The target is the ChsH2 C-terminal OB-fold domain-containing protein from Thermodesulfobacteriota.

Target sequence: MAEISDKDEVLFPELFNVDKEGRVRLVAGYSKESNNWTFPKYLADPVSFSDEVEERLLSPTGELHSFTVVRRSMPEFPVPYALALVDFPEGVRVMAQVETNDPEGLKIGQRMGVTVGTVKKSKDGKDVKSYKFVPVNN

Starting nanobody, numbered sequentially along the chain: DVQLQASGGGSVQAGGSLRLSCVASQNVSGFLSVGWYRQVPGSQRERVALILGSYKSYAGSVEGRFTISRDNAKNSIYLQMNNLKPEDSAVYYCRAFEDPAYWGQGTQVTVSS

In silico complex, binder last:
């Protein structure tokens, strides 16, 4: 459910967007001078040293590079969950939790999309949402 | 190729109010997100308020005092600033995101004690 309401608490709301169809995409920095991408955006392009860096959407999917399954964490992070590194076509690698009922069933190289889901609990026990990865079905 | 024009800044005594407006140069149906940022000389631009879908986020230092809103029919973004403090003095920039992000030129807010 890629939906955010005014009742939610959201972490890093500037790093992703949700369109009218509920599709979630990450917001990265893009330099026209170097054709270089960064996530998150840098104030200046580290390759060209240009300060002409704009914010743009990354591709909707990337490739699972690696992951780990977290089985012990602070109380606000319900376990188990997978943390994944995903490579996007733009040449950036992004870390996020994975929205899955089977964290141990992830396979290196599989396609990963982006969604919004619970990443931790607040001090009041409420869900805190942010971007997460999600396996893409065939 | 959206251009944003911010206005409504000025000088005000502490405890006062200002309303900032930001108008897009063309009729754009729906931005993915909109926001207001501020910057004092020598510091990085900081997020003041953001609308993402129906979700509104405020910096802790302005929560309860500032209200962000948008009027898509008028291509406008607003920031109502109440109970202003000297610490709120900065150049305020509006932002609209429709891939890529677009920024206004800024409007100065000066709050005197």

All structures and outcomes here are computed predictions, and none has been confirmed by experiment.

## Step 1: S33Y, L52R, R95K and A101R

In the binder, Ser33 grazes target Asn17, and Leu52 rests against target Pro13, Phe16 and Asn17. Binder Arg95 forms a salt bridge to target Glu55, with which binder Ala101 shares a backbone hydrogen bond. The replacements are strongly disfavored by the calculation and yield no reliable pose. A charge at the largely nonpolar site of Leu52 may be costly, but no single edit can be blamed.

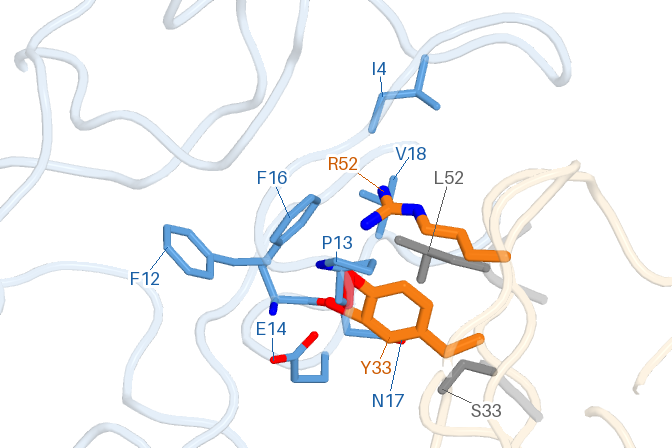
L52R and S33Y near target Pro13, Phe16 and Asn17, with old side chains in gray, new ones in orange and target residues in blue. Throughout, dashed lines are the polar contacts of just the one model drawn; a bond that most other predictions lack is treated as absent in the text.

## Step 2: S57M and F97L

Binder Ser57 in CDR2 just reaches target Pro13, while Phe97 in CDR3 lies across target Asn17, Val27 and Glu55 through Leu57. The variant ranks about level and is not kept. Met57 settles on target Pro13 and Leu97 retains only target Asn17, so gains and losses may cancel.

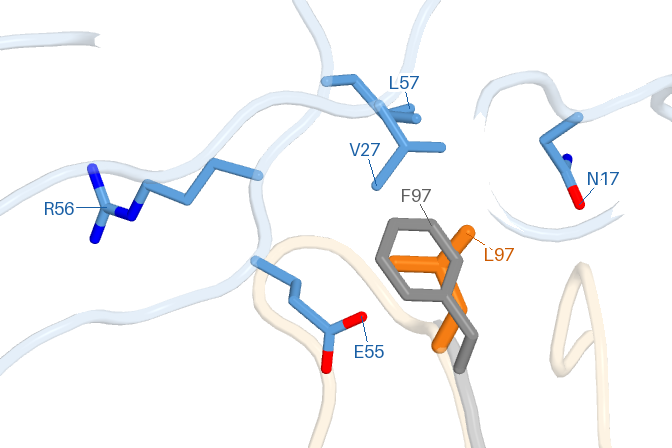
F97L beside target Asn17, Val27, Glu55, Arg56 and Leu57.

## Step 3: S54R and A101E

Binder Ser54 hydrogen-bonds to the backbone of target Ile4, and binder Ala101 sits against target Glu55. The pair is predicted to bind far worse, with no dependable pose. Arginine may be too large for the serine's place, or the new glutamate may repel target Glu55.

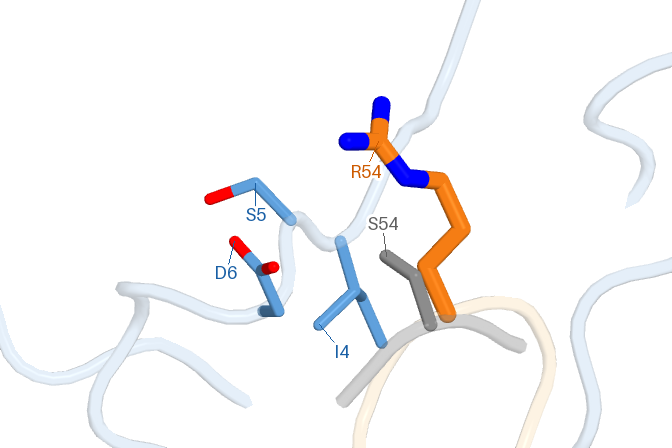
S54R beside target Ile4, Ser5 and Asp6.

## Step 4: S33F

Binder Ser33 in CDR1 makes only glancing contact with target Asn17. Phenylalanine here ranks far lower, and the complex cannot be modelled with confidence. The ring may lack room in the starting arrangement.

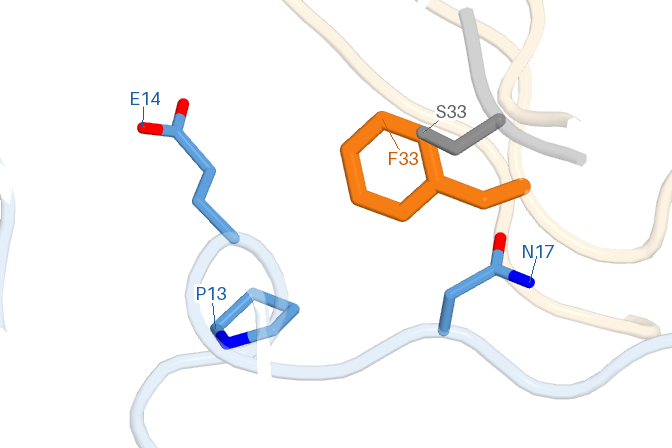
S33F near target Pro13, Glu14 and Asn17.

## Step 5: L32F, S33F, F97L and P100T

Binder Leu32 contacts target Asn17 and Asp19, and Ser33 skims that same asparagine. In CDR3, Phe97 spans target Asn17, Val27 and Glu55 through Leu57, and Pro100 leans on target Arg56. The calculation favors this combination, which becomes the working design.

The pose shifts. Binder Phe32 meets target Met1 and Phe16 through Val18, while binder Phe33 packs against target Glu14. The backbones of binder Leu97 and Glu98 hydrogen-bond to target Asn17, and binder Thr100 bonds to the backbone of target Glu55. The shift may accommodate the Phe33 ring that was disfavored alone, though the credit belongs to the whole set.

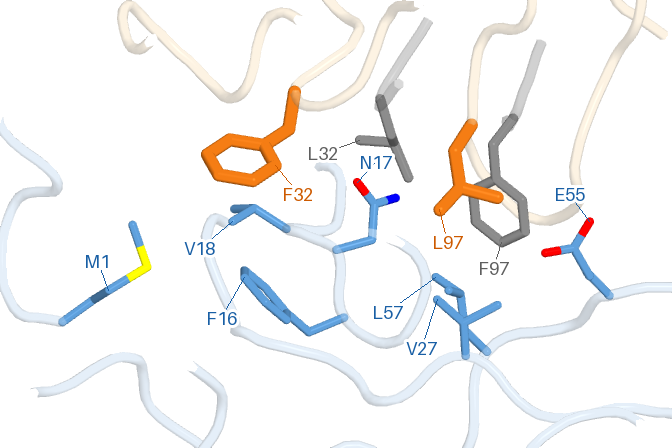
F97L and L32F among target Met1, Phe16, Asn17, Val18 and Val27.

## Step 6: E98D

Binder Glu98 pairs with target Lys20 and bonds through its backbone to target Asn17. Shortening it leaves the ranking essentially unchanged, and glutamate stays. Aspartate preserves the salt bridge and the backbone bond, suggesting that either length serves.

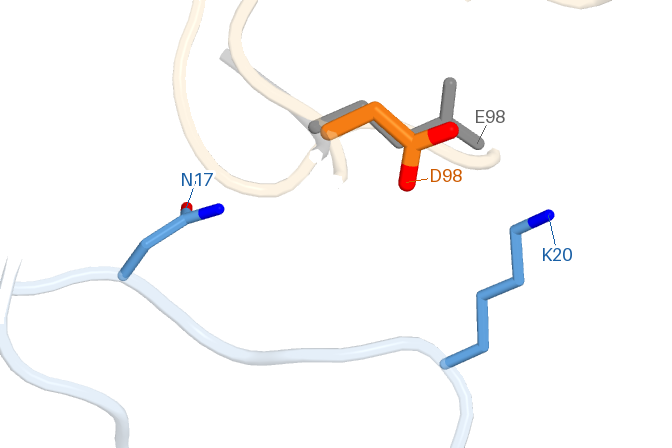
E98D beside target Asn17 and Lys20.

## Step 7: Y55I

Binder Tyr55 in CDR2 lies against target Ile4 and Val10. Isoleucine is heavily disfavored and gives no trustworthy pose. A branched aliphatic group probably cannot substitute for a broad, flat ring on this part of the target.

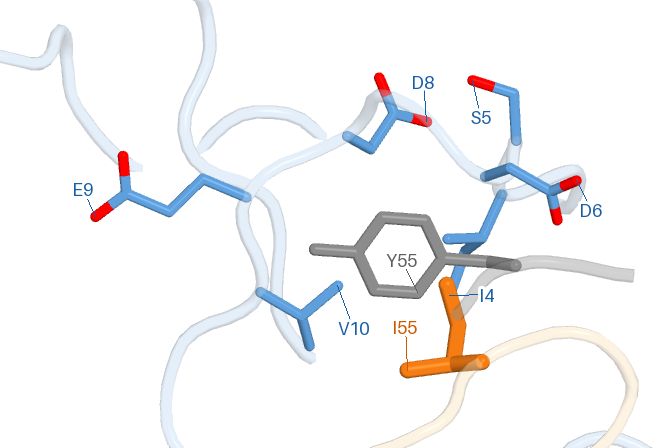
Y55I beside the target segment from Ile4 to Val10.

## Step 8: R95K

Binder Arg95, at the base of CDR3, forms a salt bridge with target Glu55. With lysine the design is predicted to bind better, and the replacement is carried forward. The bridge persists, and binder Asp99 gains a backbone hydrogen bond with target Leu57. The smaller charged group may help the loop settle against the target strand.

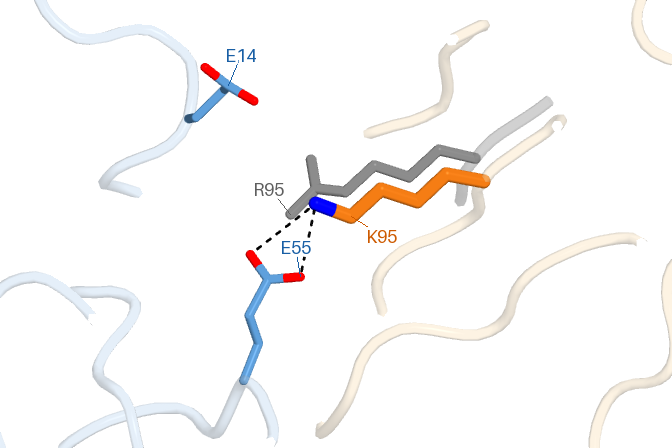
R95K with target Glu14 and Glu55.

## Step 9: F32W and S57M

Binder Phe32 covers target Phe16, Asn17 and Val18, whereas binder Ser57 has no lasting contact. The pair ranks higher and joins the working design. Trp32 extends to target Ile4, Met57 lies on target Val10 and Pro13, and binder Leu52 moves onto that valine. Broader nonpolar coverage is a plausible reason, although neither replacement is tested alone.

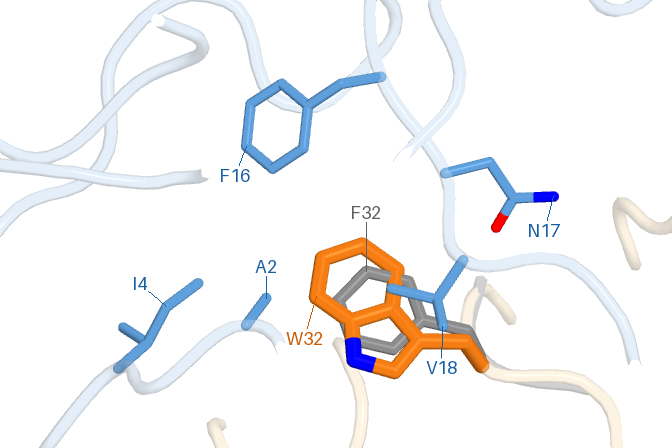
F32W among target Ala2, Ile4, Phe16, Asn17 and Val18.

## Step 10: L97I

Binder Leu97 touches target Asn17 and Val27 and makes a backbone hydrogen bond to the asparagine. The calculation is indifferent to the swap, so leucine remains. Ile97 keeps only the packing on target Asn17, but a backbone bond between binder Ala101 and target Glu55 may compensate.

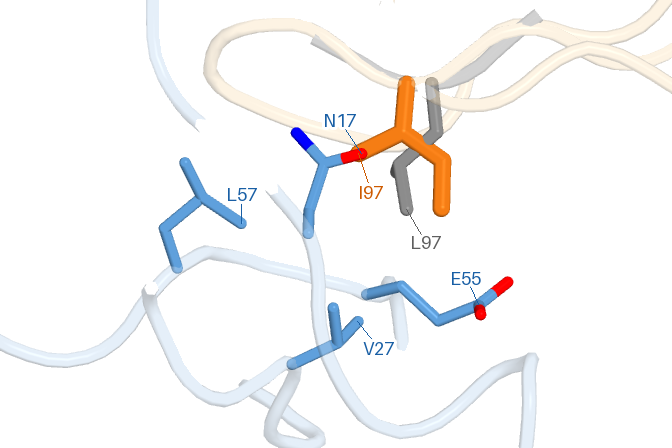
L97I near target Asn17, Val27, Glu55 and Leu57.

## Step 11: L52V

Binder Leu52 in CDR2 presses on target Val10. Valine is predicted to bind worse and is dropped. It merely brushes target Ile4 and Pro13, and neighboring contacts rearrange. The shorter side chain probably leaves this nonpolar patch underfilled.

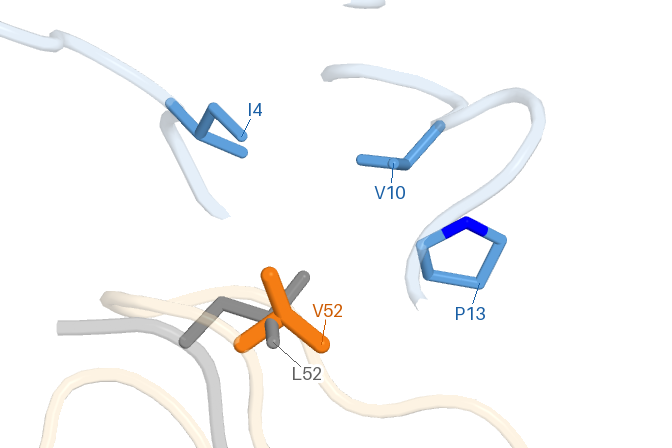
L52V near target Ile4, Val10 and Pro13.

## Step 12: L50P, Y55F, K95L and L97G

Binder Leu50 rests on target Pro13, and Tyr55 lines the target's Ile4 to Val10 segment. Binder Lys95 pairs with target Glu55, while Leu97 contacts target Asn17 and Val27. The variant ranks far lower, with no credible pose. Losing the salt bridge could contribute, as could backbone disturbance from proline and glycine.

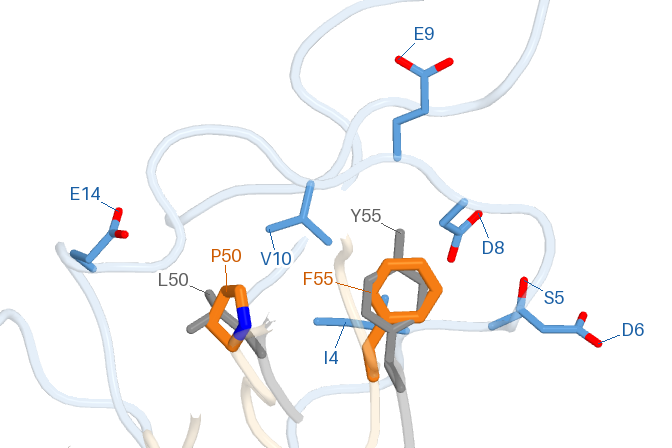
Y55F and L50P, overlaid on the working design's pose, near target Ile4, Asp8, Val10 and Glu14.

## Step 13: L97D and E98Q

Binder Leu97 and Glu98 both bond to target Asn17 through their backbones, and the leucine also touches target Val27. Predicted binding is much worse, and no pose is reliable. Aspartate near target Val27 and Glu55 could be poorly solvated or repelled, though removing the neighboring charge may also matter.

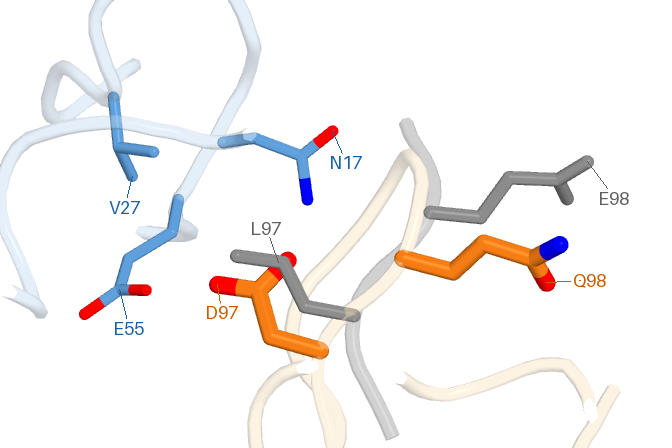
L97D and E98Q near target Asn17, Val27 and Glu55.

## Step 14: Y55F and D99Q

Binder Tyr55 packs along target Ile4, Ser5, Asp6, Asp8 and Val10, hydrogen-bonding to the Asp8 backbone. Binder Asp99 only skirts target Glu55 through Leu57. The variant ranks on a par with the working design and is set aside. Phe55 loses target Asp8 but keeps the other packing, and Gln99 makes a backbone bond with target Leu57. Read alongside Y55I, this suggests that the ring matters more than its hydroxyl.

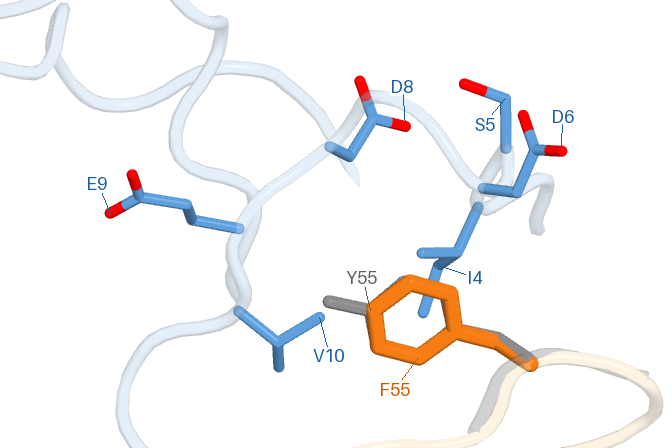
Y55F along target Ile4, Ser5, Asp6, Asp8 and Val10.

## Step 15: L50F

Binder Leu50 in CDR2 sits on target Pro13. The larger residue is disfavored by the calculation and is not adopted. Phe50 reaches target Glu14 as well, but binder Phe33 loses that glutamate and binder Trp32 loses target Phe16. The added ring seems to gain contact at its neighbors' expense.

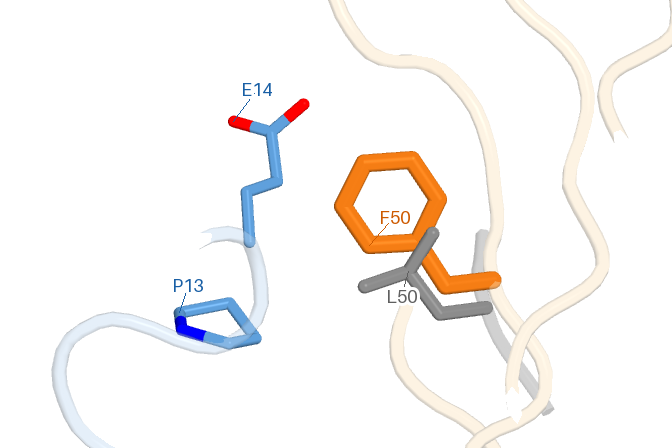
L50F beside target Pro13 and Glu14.

## Step 16: L97T

Binder Leu97 again starts against target Asn17 and Val27. Threonine is predicted to bind about equally well, and the working design stands. Thr97 keeps the backbone bond to target Asn17 but gives up the packing, which therefore appears dispensable.

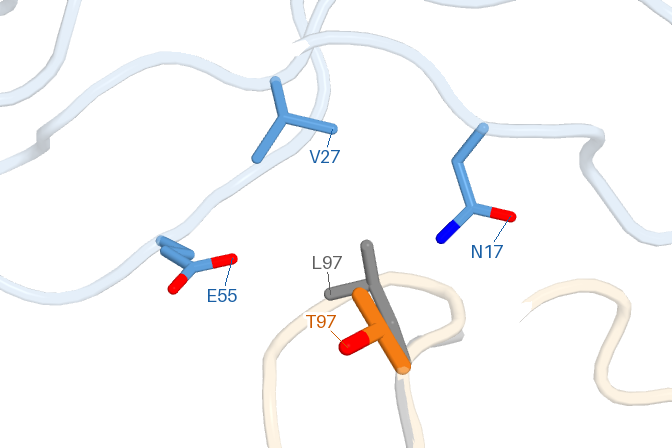
L97T near target Asn17, Val27 and Glu55.

## Step 17: W32L, Y55F, M57D and L97V

Binder Trp32 covers target Ile4 and Phe16 through Val18, and Tyr55 follows the target's Ile4 to Val10 segment. Binder Met57 touches target Val10 and Pro13, and Leu97 meets target Asn17 and Val27. Together the replacements rank far lower and produce no convincing pose. Shrinking the tryptophan and placing a charge on a nonpolar patch are likely costs, but their effects cannot be separated.

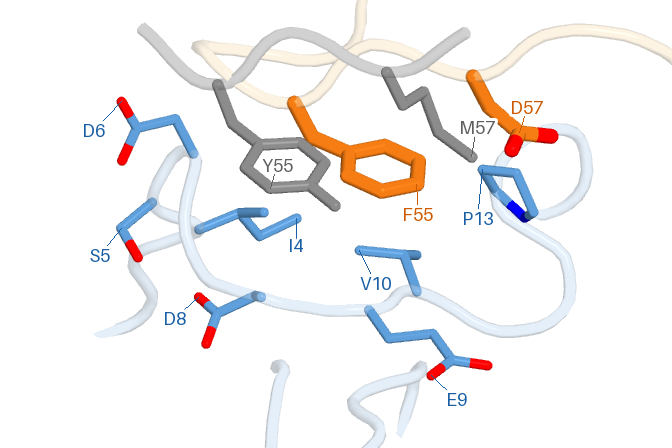
Y55F and M57D near target Ile4, Asp8, Val10 and Pro13.

## Step 18: K95L, L97Y, D99Y and A101Y

In the binder's CDR3, Lys95 and Ala101 contact target Glu55, Leu97 touches target Asn17 and Val27, and Asp99 lies loosely by target Glu55 through Leu57. The calculation strongly disfavors the set and finds no dependable pose. The tyrosines may crowd the loop, and leucine cannot maintain the salt bridge.

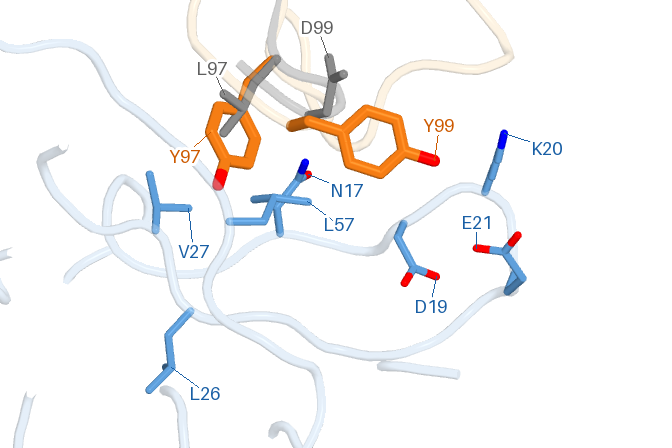
L97Y and D99Y, overlaid on the working design's pose, near target Asn17, Lys20, Val27 and Leu57.

## What the predictions favor

The best design is the one reached in step 9, which differs from the start by L32W, S33F, S57M, R95K, F97L and P100T. It is predicted to bind far better than the starting nanobody, and its interface is modelled with confidence.

Final sequence: DVQLQASGGGSVQAGGSLRLSCVASQNVSGFWFVGWYRQVPGSQRERVALILGSYKMYAGSVEGRFTISRDNAKNSIYLQMNNLKPEDSAVYYCKALEDTAYWGQGTQVTVSS

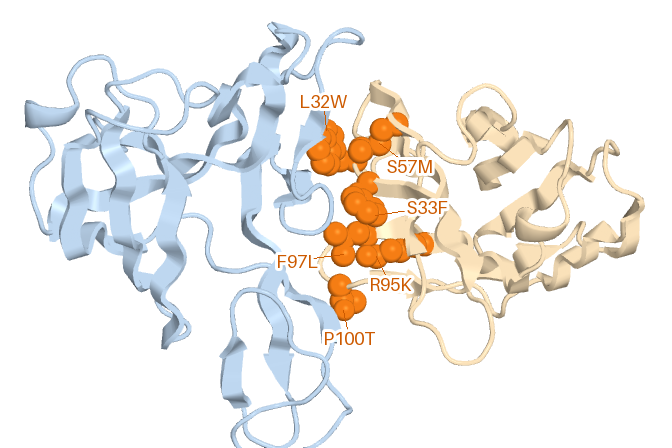
The whole final complex, with the target in pale blue, the binder in pale orange and side chains that differ from the start as orange spheres.

The predictions favor aromatic and aliphatic coverage of the target's N-terminal region. That means tryptophan at binder position 32 over target Ile4 and Phe16 through Val18, and an aromatic ring at binder 55 along target Ile4 to Val10. Leucines at binder 50 and 52 and methionine at 57 cover target Val10 and Pro13. Binder Phe33 fits against target Glu14, but is favored only with accompanying replacements.

Polar contacts complete the modelled interface. Framework Tyr37 and Arg47 of the binder hold target Glu14. Target Glu55 pairs with a positive residue at binder 95, preferably lysine, and its backbone bonds to binder Thr100. Near target Asn17, binder 97 accepts leucine, isoleucine or threonine, and 98 accepts either acid.

The replacements to avoid on their own are isoleucine at binder 55, valine at 52 and phenylalanine at 50. New charges at binder 52, 54, 57, 97 or 101, loss of the charge at 95, and a CDR3 loaded with tyrosines also warrant caution, although these are disfavored only in combination with other edits.